The surface covered by the nanobody was formed by two helices and a neighbouring loop of the target, a regulatory helix-turn-helix LysR family protein from Stella. It was a chemically mixed patch, with glutamates and arginines lying beside less polar side chains. All structures and binding effects described here were predictions, obtained by evaluating modelled interfaces, and none was measured.

The target sequence, possibly a single domain of the protein, was: MPSDEDAIRQQLRQRNLEAFRIVCETGSVTRAAERLKLSQPAVSQLIARIERSFGLRLFDRGLGRRLEATPAARALYLDVCRTLDAMARLEAAAVSLAKTRPAVKAGYGSDLSFYGD

The starting nanobody, numbered sequentially and not by an antibody scheme, was: QVQLVESGGGLVQAGDSLRLACAASGISVRLYPMGWFRQAPGKEREYIARILTGGGKTYYADSVKGRYTISRDNAKNTAYLQMNSLKPEDTANYYCAASKVLEPGSSESEYDYWGQGTQVTVSS

In the starting model, CDR3 paired its backbone with target C24 and E25 and reached the target loop at R66 and E68, while CDR1 lay against target R74. Each candidate was made from the best design so far, called the template, and compared with it.

The first candidate, Y32D in CDR1, ranked far lower than the template. The tyrosine had hydrogen-bonded to target E68 and rested against target R74, whereas the aspartate variant could not be placed with confidence. Losing the ring and bringing a negative charge near E68 may both have been costly.

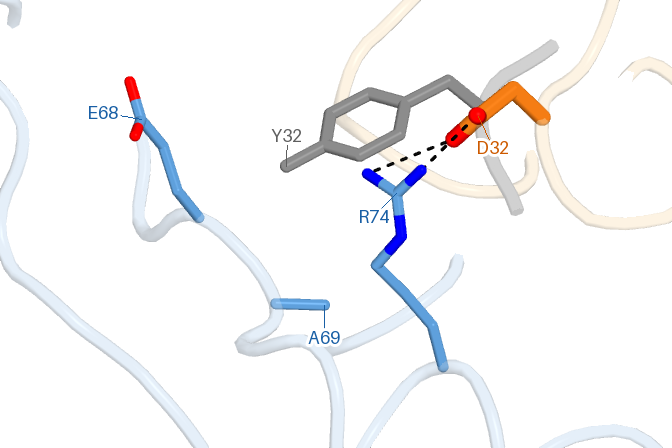
Y32D with target E68, A69 and R74, showing the old side chain in gray, the new one in orange and target residues in blue. Here and below, any dashes link polar atoms that lie close in one sampled model; the text counts only contacts that most of the models share.

P33R, at the next CDR1 position, also ranked far lower. The proline had only grazed target R74, and no reliable binding geometry emerged for the mutant. A long cation may have been unwelcome beside that arginine, or the loop may have depended on the rigidity of proline.

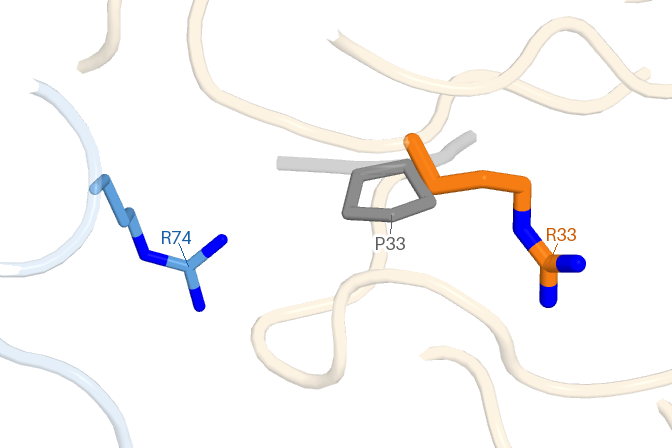
P33R beside target R74.

In CDR3, S109K left the ranking essentially unchanged. The serine had made a hydrogen bond involving the backbone with target R66, while the lysine scarcely reached that residue, suggesting that the bond contributed little.

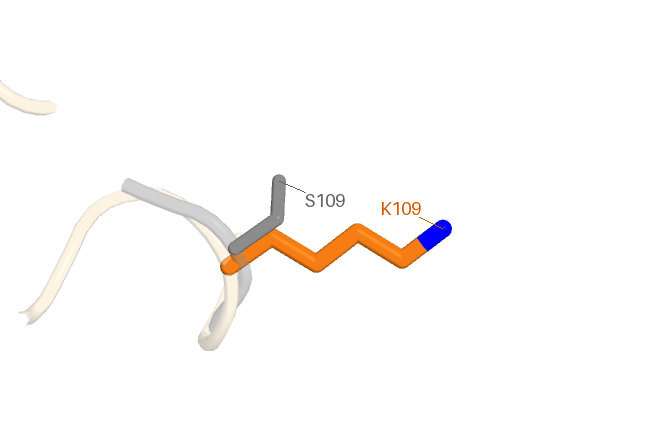
S109K, with no target residue near enough to be drawn.

S109G likewise ranked about level with the template. Removing the side chain reduced the hydrogen bond with target R66 to a glancing contact, at no evident cost.

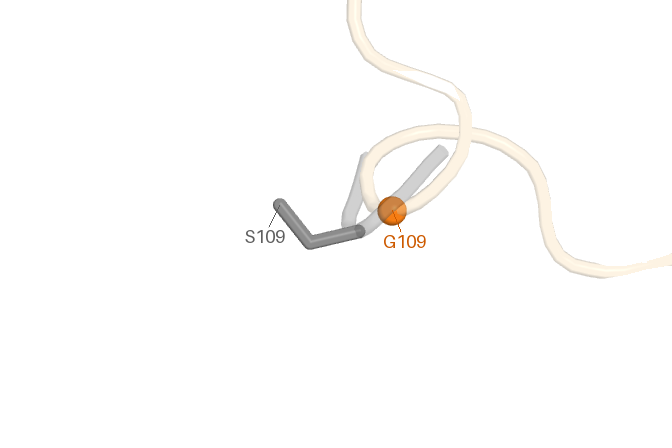
S109G, with no target residue within drawing range.

With S109T the ranking again held steady. Threonine preserved both the hydroxyl group and the backbone hydrogen bond to target R66 but brought no advantage, so serine was retained.

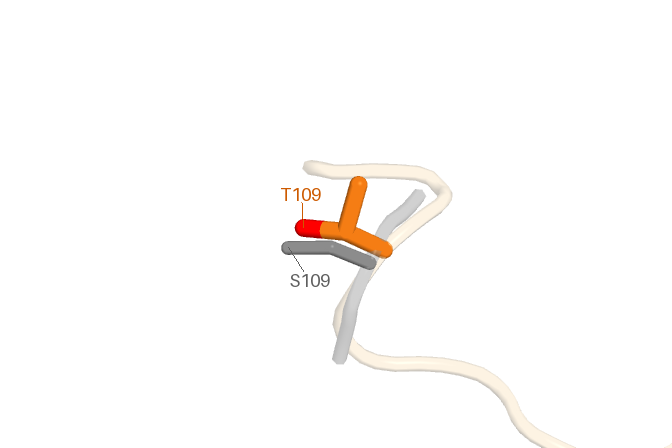
S109T, with no target residue close enough to show.

The CDR1 mutation Y32L ranked lower than the template, which was still the starting design. In place of the tyrosine's contacts with target E68 and R74, the model offered no trustworthy arrangement. Leucine is hydrophobic but has neither a flat ring nor a hydroxyl, so nonpolar bulk alone appeared insufficient.

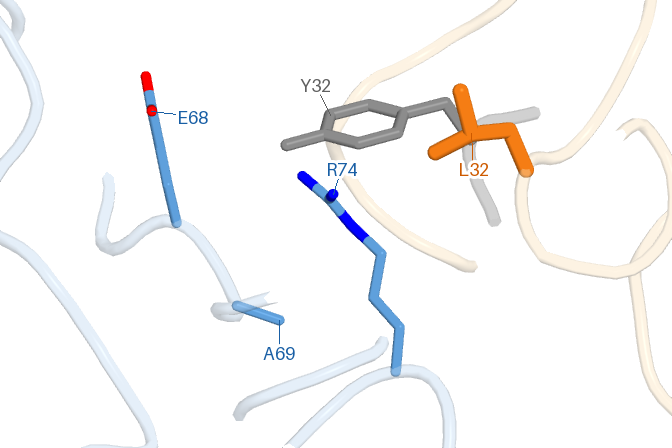
Y32L with target E68, A69 and R74.

The candidate carrying E103N in CDR3 ranked higher. The binder's glutamate had lain against target E25, joined to it by a main-chain hydrogen bond that held two negative charges close together. Asparagine kept the bond and the packing without the charge, so relief of repulsion was the likely benefit. Although binder Y113 lost its hydrogen bond to target E68, this candidate became the template.

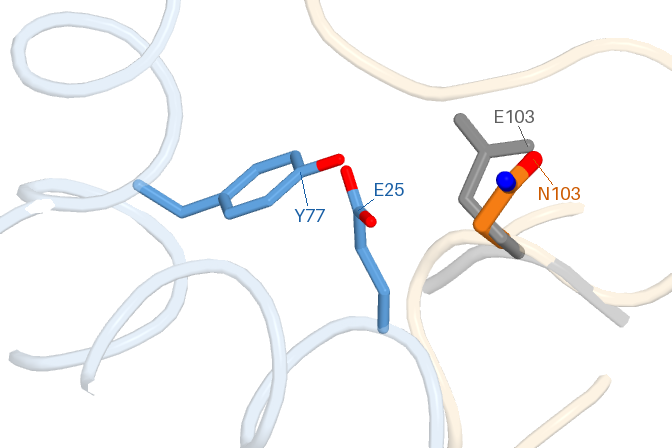
E103N with target E25 and Y77.

S99R, near the start of CDR3, ranked far below the new template. Serine and arginine each made only marginal contact with target R74, so the contacts did not explain the drop.

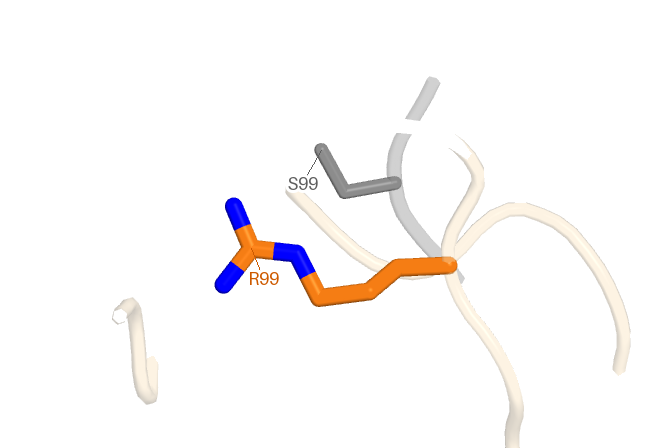
S99R, with no target residue near enough to appear.

Two CDR3 mutations made together, K100N/V101I, raised the ranking. Like the lysine, N100 lay against target E68 and made a backbone hydrogen bond with target R74, but it added a hydrogen bond to E68. I101 kept the valine's packing against target T26 and R66, though not against E25. The short amide may have met E68 better than a flexible lysine did, and isoleucine may have filled its space more fully, but neither mutation was tested alone. Both joined E103N in the template.

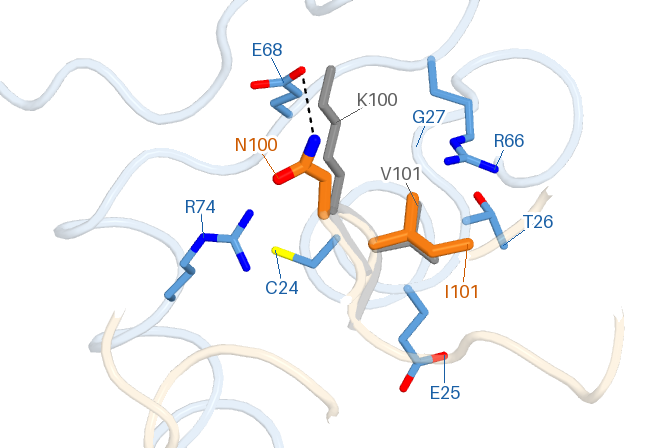
K100N/V101I among target C24, E25, T26, R66, E68 and R74.

A lower ranking followed L102A in CDR3. Leucine had packed against target C24, R74 and Y77, spanning the two helices. Alanine retained the main-chain hydrogen bond with C24 and touched C24, E25 and Y77, but it no longer reached R74, and binder L31 also lost its backbone hydrogen bond to that arginine. A methyl group was probably too small to fill the space.

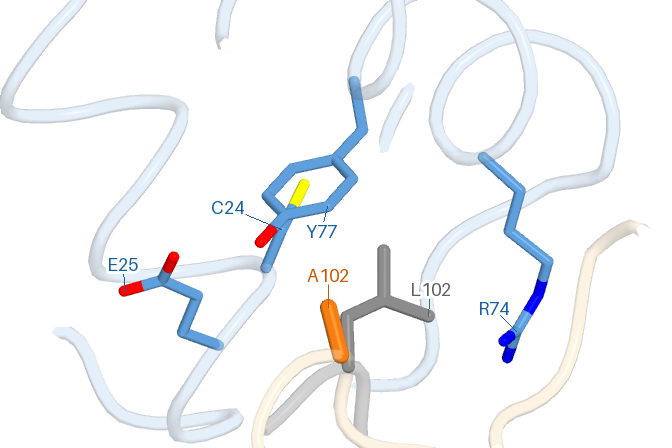
L102A with target C24, E25, R74 and Y77.

Y32R in CDR1 ranked lower. In this template the tyrosine simply rested on target R74; arginine did so too, but set one positive charge beside another. Taken with the aspartate and leucine results, this suggested that an uncharged aromatic ring suited the position best.

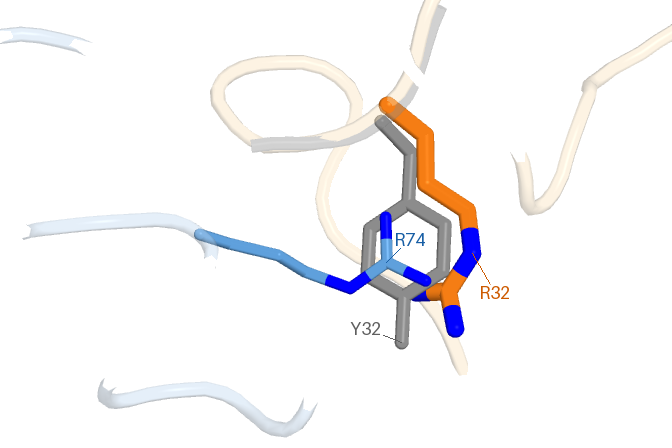
Y32R beside target R74.

The CDR3 candidate S109N ranked on a par with the template and was not adopted. Asparagine maintained the backbone hydrogen bond to target R66. Four different replacements had now made little difference, implying that this side chain had little role in the interface.

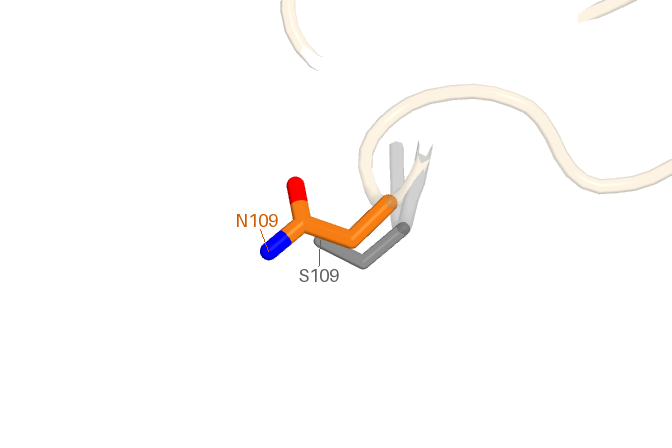
S109N, with no target residue close enough to be drawn.

L102I, also in CDR3, ranked far lower. Isoleucine lay against target C24, E25 and Y77 but lost both the leucine's packing on R74 and its main-chain hydrogen bond with C24. Elsewhere, binder I101 parted from target T26, and binder L31 gained contact with target A75. Branching next to the backbone may have displaced the loop, which would explain why an isomer of leucine fared worse than alanine, where the C24 bond survived.

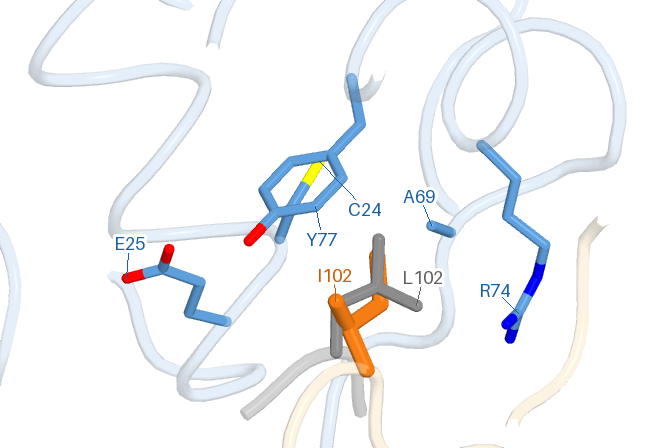
L102I with target C24, E25, A69, R74 and Y77.

D112W, toward the end of CDR3, placed the candidate far below the template. The aspartate had formed a salt bridge with target R66, whereas tryptophan settled against target G62 and L63. Binder Y113 regained its hydrogen bond to target E68, but these contacts apparently could not replace the charge pair.

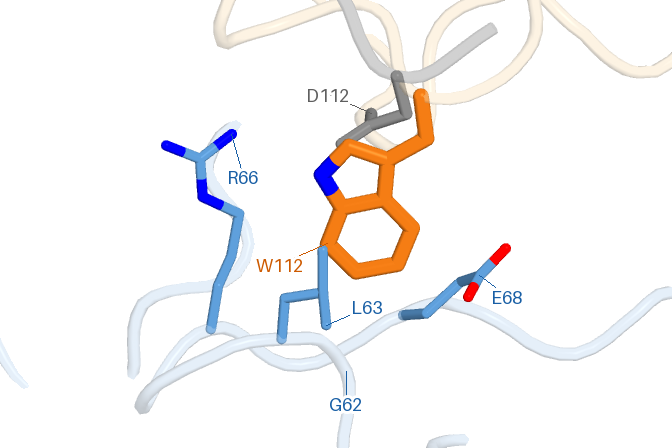
D112W with target G62, L63, R66 and E68.

In CDR2, G54W ranked higher. Glycine had only brushed target L78, while tryptophan lay along the helix across L78, C81, R82 and D85 and hydrogen-bonded to D85. The indole offers a broad face and an NH donor, and it probably helped by covering a surface that the binder had left almost unused. The mutation was carried into the template.

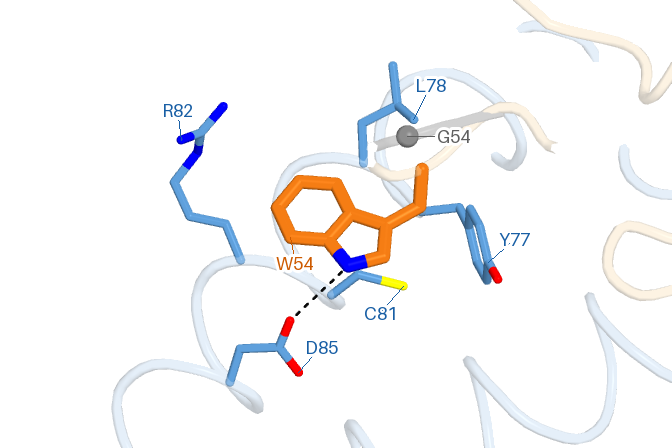
G54W with target Y77, L78, C81, R82 and D85.

W54Y made no appreciable difference to the ranking, and tryptophan stayed. Tyrosine covered the same four target residues and also hydrogen-bonded to D85, suggesting that either aromatic ring bearing a donor could serve.

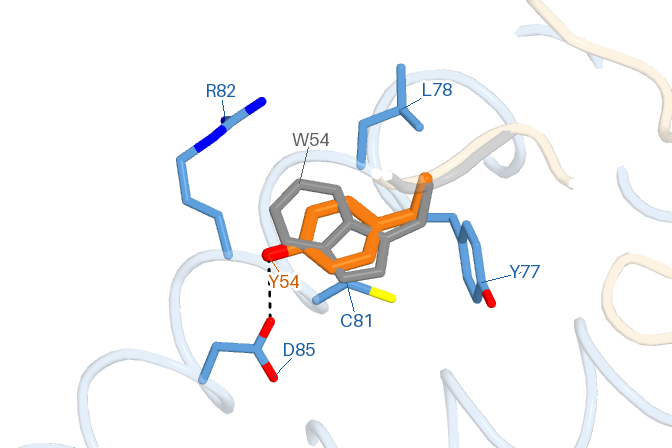
W54Y with target Y77, L78, C81, R82 and D85.

The best design overall carried G54W/K100N/V101I/E103N. It ranked far higher than the starting nanobody, and its interface was predicted with confidence.

Its sequence was: QVQLVESGGGLVQAGDSLRLACAASGISVRLYPMGWFRQAPGKEREYIARILTWGGKTYYADSVKGRYTISRDNAKNTAYLQMNSLKPEDTANYYCAASNILNPGSSESEYDYWGQGTQVTVSS

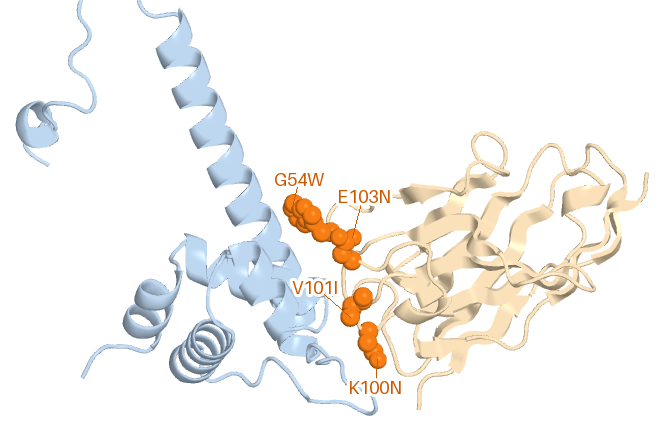
The final complex, with the target in pale blue, the binder in pale orange and the side chains that differ from the start as orange spheres.

Against this target, the predictions favored a binder anchored by CDR3, with the backbone at positions 102 and 103 paired to target C24 and E25. They preferred leucine at 102 between the helices, a neutral amide at 103 beside target E25, and aspartate at 112 opposite target R66. Asparagine at 100 and isoleucine at 101 were favored as a pair, the former bonding to target E68 and the latter lying against T26 and R66. In CDR1, L31 and Y32 both packed against and hydrogen-bonded to target R74 in the final model, and tyrosine outranked every replacement tried. In CDR2, an aromatic hydrogen-bond donor at 54 extended the modelled interface to target D85.

Binder position 109 tolerated every side chain tried. Elsewhere the predictions disfavored like charges beside target E25 or R74, arginine at binder positions 33 and 99, a shortened or β-branched side chain at 102, and the exchange of the salt bridge at 112 for aromatic bulk.